The target is a bacterial protein of the TfoX/Sxy family, and the sequence used here may be a single domain of it. The binder is a 91-residue miniprotein.

Target sequence: MPYNEALAEKVRRALAGTEGLTEKKMFGGVAFLVDGAMCVGVDKDDLIVRCAKEETDALLAQEGVREFDLYGGRPMKGWLLLGPEATGTAAGFTAWIDFARGQALRPQKSAGRRPKTP

Starting binder: GKLYVYEIPIEDLEFPEIMAAFFLEKHGLVKVDVDDDYLYVIADKSLEDIRNYVQKKLGSKDTEYSAEEMKIIIEDLLEFIDYLEEVGKNQ

Folding the sequences together gives this model.
Amino acid sequence: MPYNEALAEKVRRALAGTEGLTEKKMFGGVAFLVDGAMCVGVDKDDLIVRCAKEETDALLAQEGVREFDLYGGRPMKGWLLLGPEATGTAAGFTAWIDFARGQALRPQKSAGRRPKTP
Amino acid sequence: GKLYVYEIPIEDLEFPEIMAAFFLEKHGLVKVDVDDDYLYVIADKSLEDIRNYVQKKLGSKDTEYSAEEMKIIIEDLLEFIDYLEEVGKNQ
């Protein structure tokens, strides 16, 4: 299974009622978007969240937080993978969902969602 | 051979574009590199060649996803290739 459906359901329930929330399946995962902007992704047993580029190294020091590194390549600043050690407790899960919601609700630069057409 | 390099500021990328770039790399169609400010898509074949592979070959080569999932993935990849084409016009 490309993504843990039970985990996605937990995220869906935790984000229920968020204005502008949508879901999109993509690349074997699912993305929860707020007004088109990334809030939380679910891939396998991990959550994917945004953070400020400058906060990445500090957040990586937390338990269960790993570099966003698809296919064993190159870590990307401003993005984090949250494994079961970070999200497996109710407190941890709630804290990271609140963090992600806060990131998605921040004002976007000139384009909160990039147009898909060239 | 000739190399095609597409340089994209990370702040311009959304989740679907990031996933598309790494998915293309997974299938050997591009190389992806990242620094603090940019994601680089590096290809030794034209975007038209990559588009043709995605349209004609990828669905039969990848067995990790269902046919329904692969149809959606292919659509998202083709949109990303269109985006790379636009990036190339501005370089």

The site spans target strands bearing Met26, Met38, Ile48 and Trp79, and loops bearing Phe27, Phe68, Leu70 and Met76. Positively charged Lys24, Lys53 and Arg74 accompany these largely nonpolar residues.

All structures and outcomes here come from computation, and no affinity has been measured. Each trial edits the best design so far, called the parent, and is compared with it.

## Trial 1

What is the effect on affinity of Ile10 to Phe with Asp12 to Glu?

Result: No discernible effect is predicted, and the parent stays. In a binder loop, Phe10 rests against target Met76 as isoleucine does, so the ring finds no new partner. Glu12 only grazes target Gly112 and Lys116, where aspartate has no stable contact.

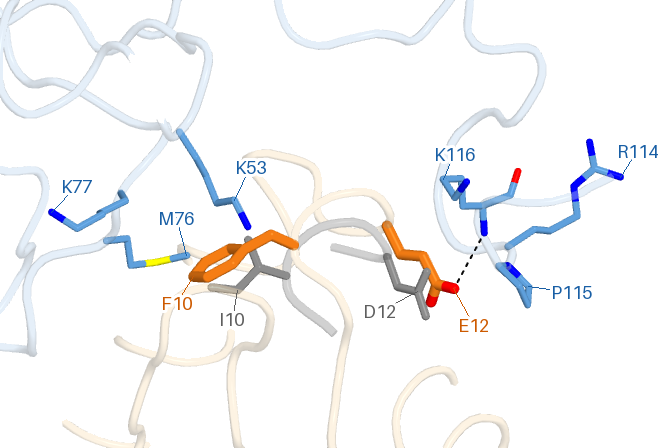
Ile10 to Phe and Asp12 to Glu near target Met76 and Lys116, with old side chains gray, new ones orange and target residues blue. In every panel, a dashed line is a polar contact in that particular model; the text counts only contacts that most of the models share.

## Trial 2

Is the Pro16 to Ser variant predicted to bind more strongly?

Result: Yes, it is, and it becomes the parent. Both residues lie against target Met26 from the binder's first helix, so contacts do not explain the gain. Serine may let the backbone settle more freely than proline's ring allows.

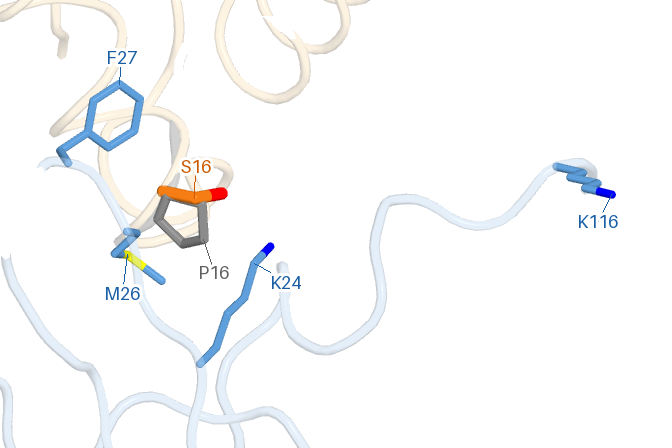
Pro16 to Ser, with target Lys24, Met26 and Phe27.

## Trial 3

Is Ala20 to Ser worth pursuing?

Result: Not for binding, which is predicted to be unchanged, so the parent stays. Ala20, in the first helix, sits against target Phe27, while the more polar serine only brushes it. Binder Tyr83 also leaves target Arg114. Neither contact seems essential.

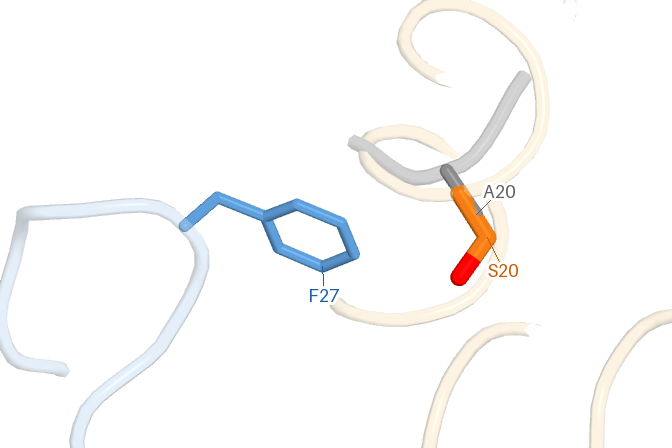
Ala20 to Ser beside target Phe27.

## Trial 4

Is the binder improved by Ile18 to Tyr?

Result: It appears not; predicted binding worsens, and the edit is dropped. Ile18 reaches from the first helix to target Phe68, Met76 and Trp79. Tyrosine hydrogen bonds to the target backbone at Leu70 but loses Trp79, and the binder shifts position. The long, flat side chain probably fits this nonpolar cluster less well.

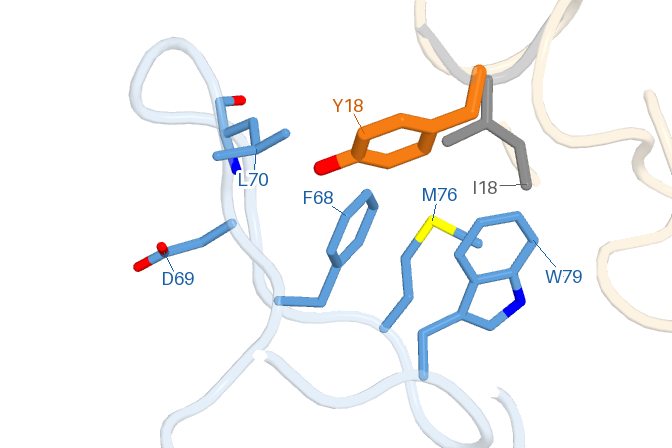
Ile18 to Tyr, with target Phe68, Leu70, Met76 and Trp79.

## Trial 5

Does Ile18 to Lys with Val32 to Tyr improve binding, or is it a liability?

Result: The pair is a predicted liability and is discarded. Lys18 loses target Phe68 and brings a charge beside Met76 and Trp79. On the binder's second strand, Tyr32 trades valine's slight contact with target Arg74 for packing and a hydrogen bond at Leu70. Binder Ile10 leaves target Met76. The charge is a plausible culprit, but neither edit is tested alone.

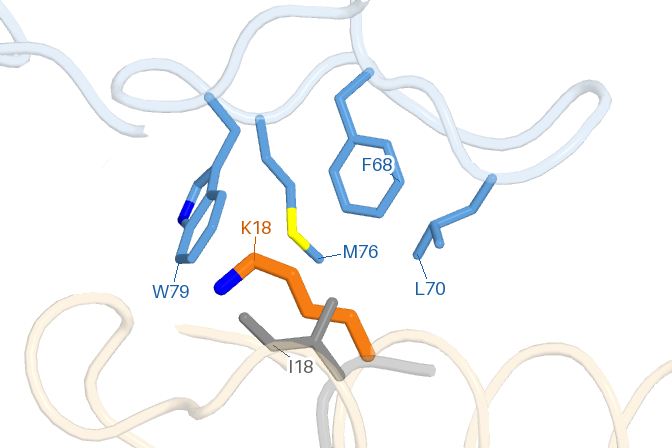
Ile18 to Lys among target Phe68, Met76 and Trp79.

## Trial 6

Is Ile72 to Thr with Gly88 to Ala good or bad news for binding?

Result: Neither, by prediction, and the parent stays. Both positions are in the binder's third helix. Residue 72 skims target Lys25 before and after, and residue 88 has no lasting contact, so these side chains have little interface to alter.

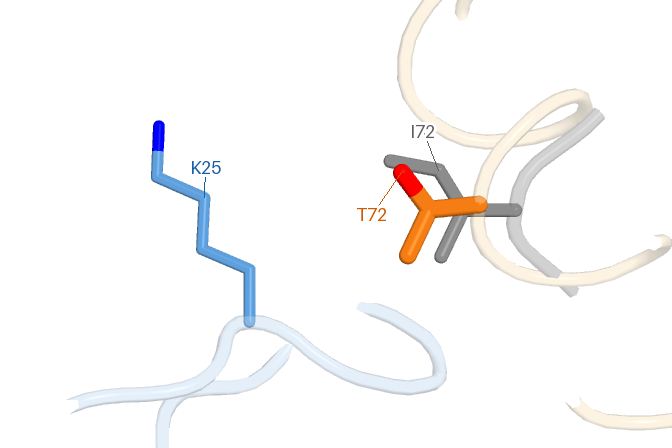
Ile72 to Thr near target Lys25.

## Trial 7

How do Glu79 to Gln and Tyr83 to Ser affect affinity?

Result: Predicted affinity stays about level, and neither edit is kept. In the third helix, residue 79 makes no stable contact with or without its charge. Ser83 gives up the tyrosine ring's contact with target Arg114, which again looks dispensable.

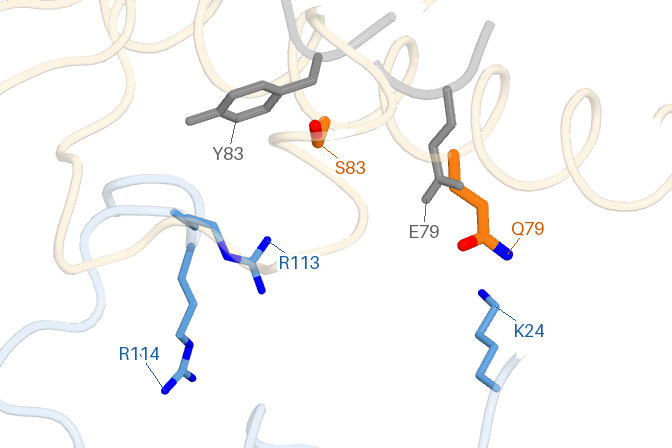
Glu79 to Gln and Tyr83 to Ser, with target Lys24, Arg113 and Arg114.

## Trial 8

Is the variant with Asp12 to Glu and Tyr83 to Asp predicted to bind more strongly?

Result: No, it appears comparable, so the parent stays. The faint contact of binder residue 12 moves from target Ser110 to Lys109. Asp83 loses target Arg114 and forms no salt bridge, despite its opposite charge. Binder Ile10 and Asp36 also slip off target Met76 and Lys77, respectively.

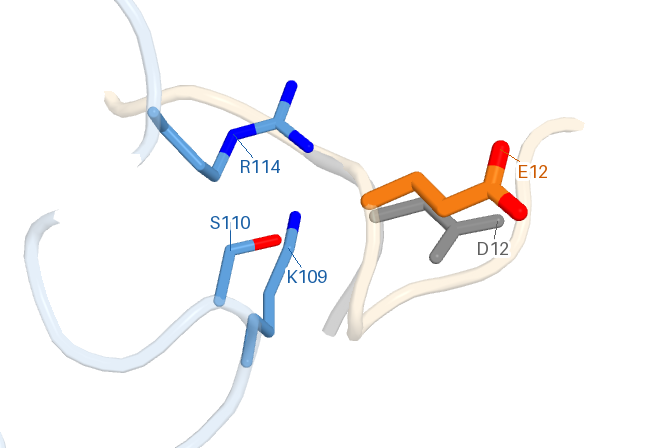
Asp12 to Glu, with target Lys109 and Ser110.

## Trial 9

Is Phe15 to Leu with Asp82 to Leu worth pursuing?

Result: Yes, the variant is predicted to bind better and becomes the parent. In the first helix, Leu15 keeps phenylalanine's contacts with target Met26, Met38, Ile48, Phe68 and Trp79, giving up Ala31. Binder Met19 now reaches target Met26 too. Residue 82, in the third helix, has no stable contact either way. The smaller leucine at 15 may seat the helix better, but the credit cannot be divided between the edits.

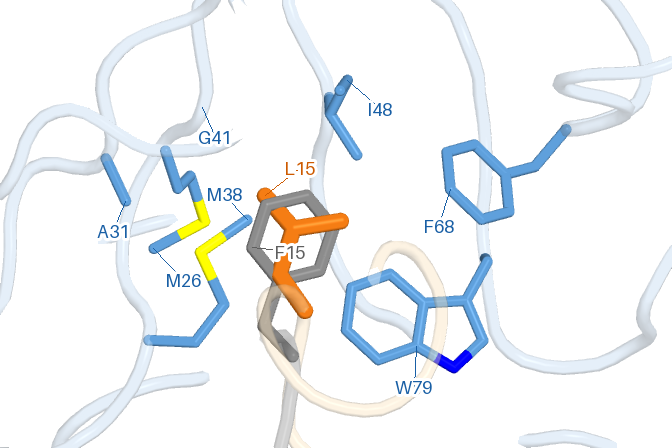
Phe15 to Leu among target Met26, Ala31, Met38, Ile48, Phe68 and Trp79.

## Trial 10

Is the binder improved by Glu17 to Thr?

Result: It appears not; predicted binding hardly changes, and the parent stays. Neutral threonine in the first helix forfeits glutamate's salt bridge to target Arg114. Binder Glu11 also loses its bridge to target Lys53. Water may compete for these charges, leaving the bridges little net value.

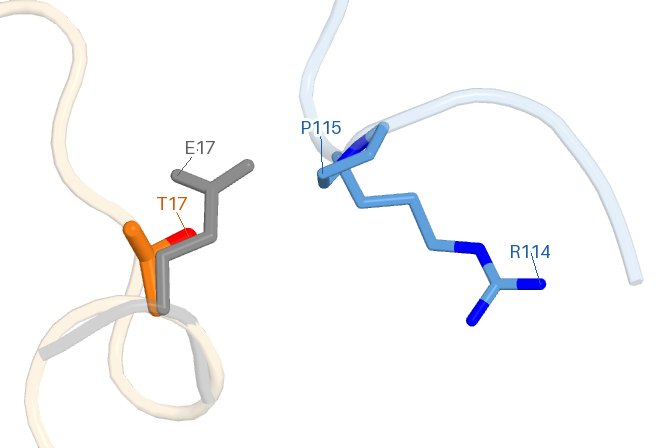
Glu17 to Thr near target Arg114 and Pro115.

## Trial 11

Does Glu79 to Leu improve binding, or is it a liability?

Result: It improves predicted binding and is carried forward. Glutamate grazes target Pro115 and Lys116, and leucine grazes only Pro115. A helical turn away, however, binder Tyr83 gains packing and a hydrogen bond with target Arg113. A nonpolar side chain may help the target's tail settle against the third helix, which would fit the lack of gain with polar glutamine in trial 7.

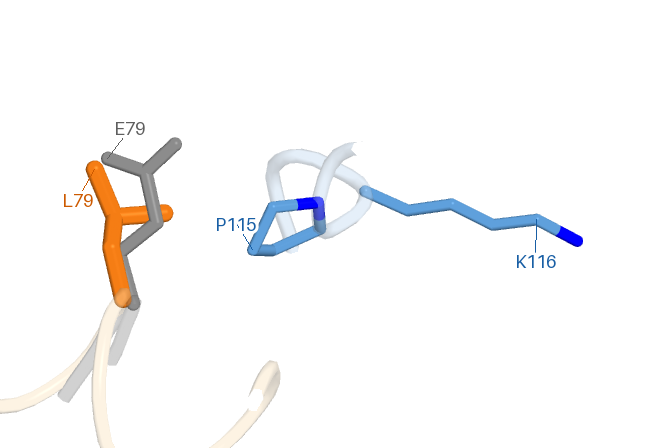
Glu79 to Leu beside target Pro115 and Lys116.

## Trial 12

Is Ile18 to Met with Ile73 to Met good or bad news for binding?

Result: It is predicted to be bad news, and both edits are dropped. Met18 still meets target Phe68, Met76 and Trp79, and Met73, in the third helix, still meets target Phe27. Binder Tyr65, though, loses its contact with that ring. Flexible methionine may fit less snugly than branched isoleucine at either position.

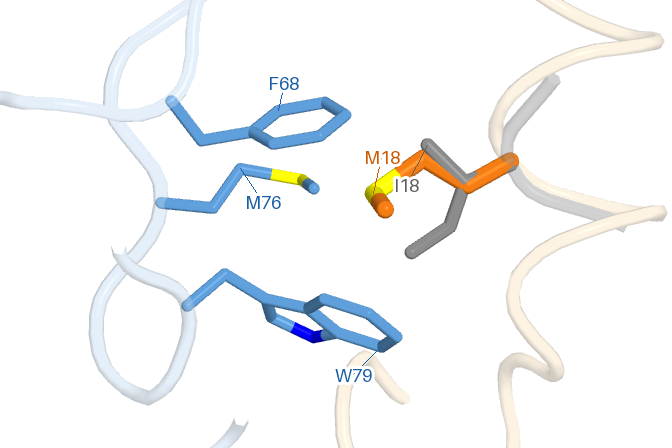
Ile18 to Met among target Phe68, Met76 and Trp79.

## Trial 13

What do Ile18 to Phe and Val32 to Asn do to affinity?

Result: Predicted affinity falls sharply, and the parent stays. Phe18 keeps target Met76 and Trp79 but loses Phe68, while Asn32 loses valine's backbone hydrogen bond to target Arg74. Binder Ile10 and Leu39 both leave target Met76, and binder Tyr83 loses its hydrogen bond to Arg113. The grip on the target's Met76 loop seems to loosen broadly, through either edit or both.

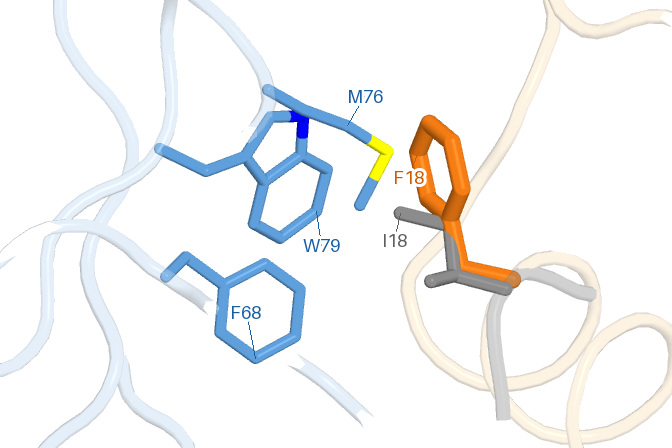
Ile18 to Phe, with target Phe68, Met76 and Trp79.

## Trial 14

Is the variant with Glu7 to Arg and Ala20 to Ser predicted to bind more strongly?

Result: Yes, it is, and it becomes the parent. Residue 7, on the first strand, has no stable target contact with either charge, and Ser20 again only brushes target Phe27. Binder Met19 loses target Leu70, and binder Tyr83 loses target Arg113, so contacts do not explain the gain. Ser20 alone is neutral in trial 3, which hints at Arg7, but that comparison uses a different parent.

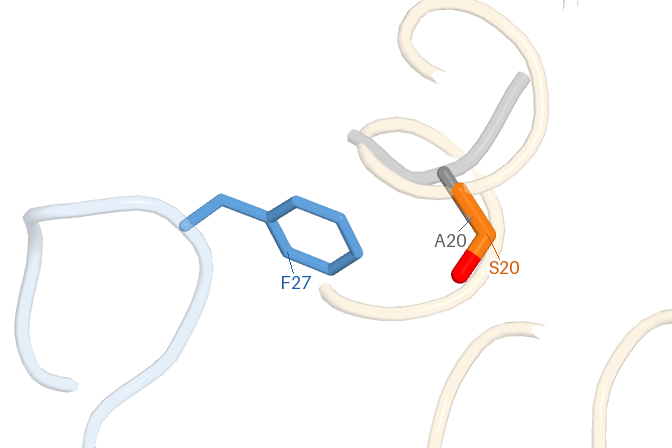
Ala20 to Ser next to target Phe27.

## Trial 15

Is Ile18 to Tyr worth pursuing on this parent?

Result: No, it is predicted to bind worse and is not kept. Tyrosine hydrogen bonds to the target backbone at Leu70 and Arg74, but again loses Trp79. Binder Leu13 gains target Met76 while Val34 and Leu39 lose it. The added polar contacts apparently cannot repay the disturbed nonpolar packing.

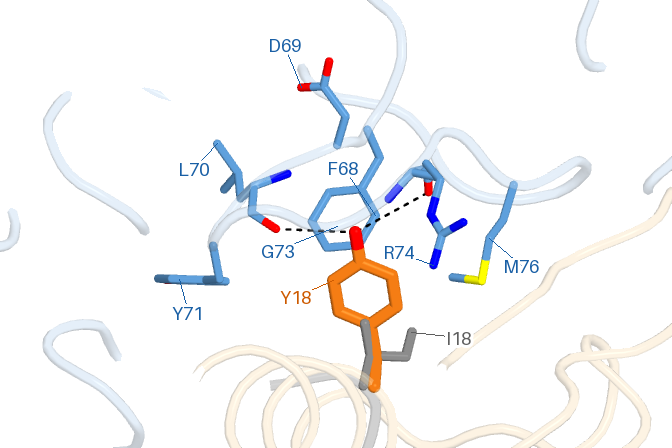
Ile18 to Tyr, with target Phe68, Leu70, Arg74 and Met76.

## Trial 16

Is the binder improved by Val5 to Ile with Ile18 to Tyr?

Result: It appears not; predicted binding weakens, and the parent stays. Residue 5, on the first strand, has no stable target contact before or after. Tyr18 again misses target Trp79, and target Arg74 loses both its salt bridge to binder Glu25 and its hydrogen bond to binder Val32. Tyrosine is the likely cause, given its effect alone.

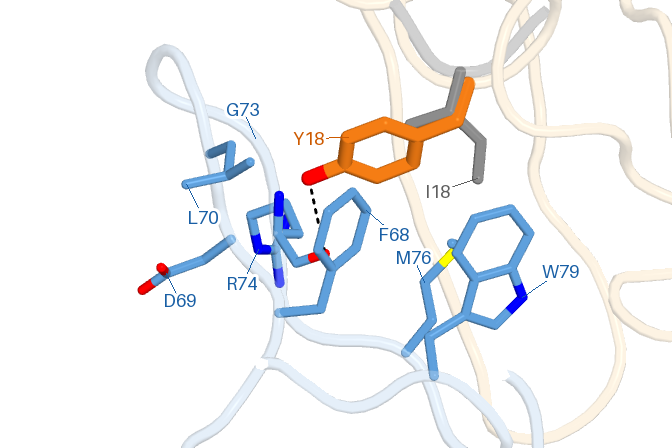
Ile18 to Tyr, with target Phe68, Arg74, Met76 and Trp79.

## Trial 17

Does Ile73 to Val improve binding, or is it a liability?

Result: Neither; it is predicted to be neutral and is not adopted. Valine is shorter but still branched and nonpolar, and it keeps the contact with target Phe27. Binder Glu14 gains a salt bridge to target Arg114, and binder Tyr83 regains target Arg113, without evident benefit.

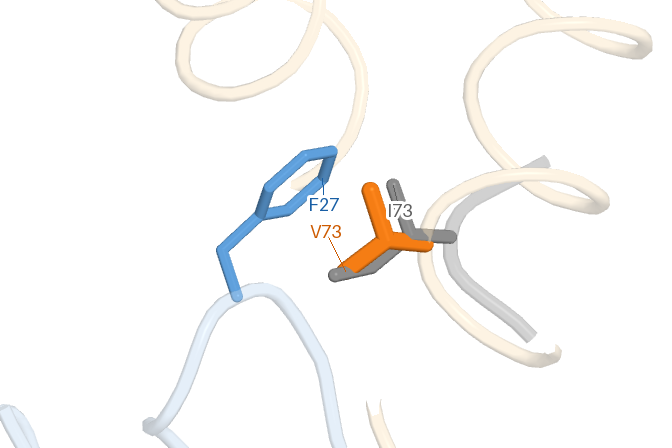
Ile73 to Val beside target Phe27.

## Trial 18

Is Ile18 to Tyr with Leu77 to Ile good or bad news for binding?

Result: It is very bad news for predicted binding, and the parent stays. Tyr18 again trades target Trp79 for hydrogen bonds to the backbone of Leu70 and Arg74. In the third helix, Ile77 loses leucine's contact with target Phe27. Binder Glu14 and Leu15 also let go of target Met38. The drop exceeds that with tyrosine alone, suggesting that leucine's shape matters at 77.

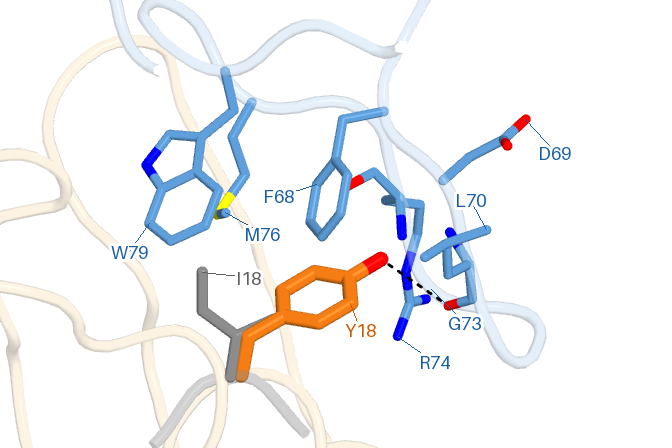
Ile18 to Tyr near target Phe68, Leu70, Arg74, Met76 and Trp79.

## Trial 19

How does Ile72 to Met affect affinity?

Result: No discernible effect is predicted, and the parent stays. Isoleucine only skims target Lys24 and Lys25, and methionine makes no lasting contact. As with threonine earlier, this position seems peripheral.

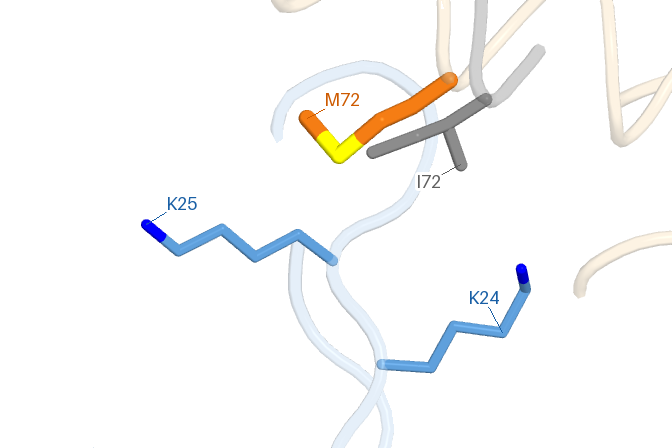
Ile72 to Met near target Lys24 and Lys25.

## The final design

The best design is the one from trial 14. It carries Glu7 to Arg, Phe15 to Leu, Pro16 to Ser, Ala20 to Ser, Glu79 to Leu and Asp82 to Leu. It is predicted to bind far better than the starting binder, with a confidently modelled interface.

Final binder: GKLYVYRIPIEDLELSEIMSAFFLEKHGLVKVDVDDDYLYVIADKSLEDIRNYVQKKLGSKDTEYSAEEMKIIIEDLLLFILYLEEVGKNQ

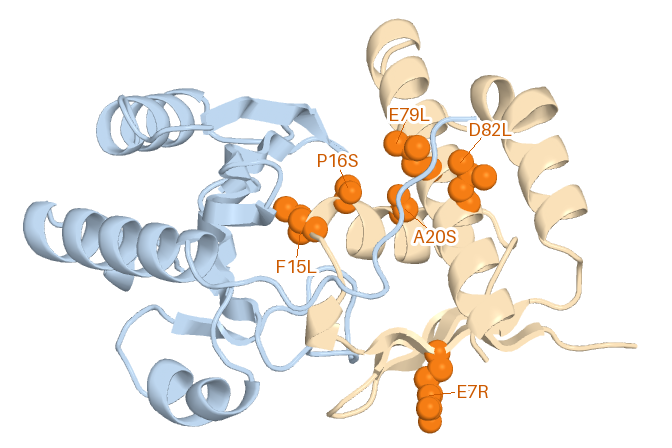
The whole final complex, with the target pale blue, the binder pale orange and side chains that differ from the start as orange spheres.

## What this target wants

The predictions favor a closely fitted nonpolar face on the binder's first helix. Leu15 sits among target Met26, Met38, Ile48, Phe68 and Trp79, with Ile18 beside it against Phe68, Met76 and Trp79. Serine is preferred to proline at 16.

Target Phe27 is surrounded by binder Met19, Phe23, Tyr65, Ile73 and Leu77. Valine also serves at 73, while 77 appears best left as leucine. Binder Ile10, Val34 and Leu39 cover target Met76, and the backbone of binder Val32 hydrogen bonds to target Arg74. Binder Glu25, Asp37 and Asp76 pair with target Arg74, Lys53 and Lys24, respectively, though no trial edits them.

At the edge, the predictions favor leucine over glutamate at binder position 79. In the final model it lies against target Lys116 and Thr117, with binder Leu82 also meeting Thr117. Binder positions 12, 17, 72 and 83 tolerate the changes tried, and salt bridges to target Arg114 show little benefit.

Above all, the predictions argue against replacing Ile18. Every variant with an aromatic, charged or flexible residue there fares worse, although only tyrosine is tested alone. Trading that nonpolar fit for extra hydrogen bonds is not expected to pay.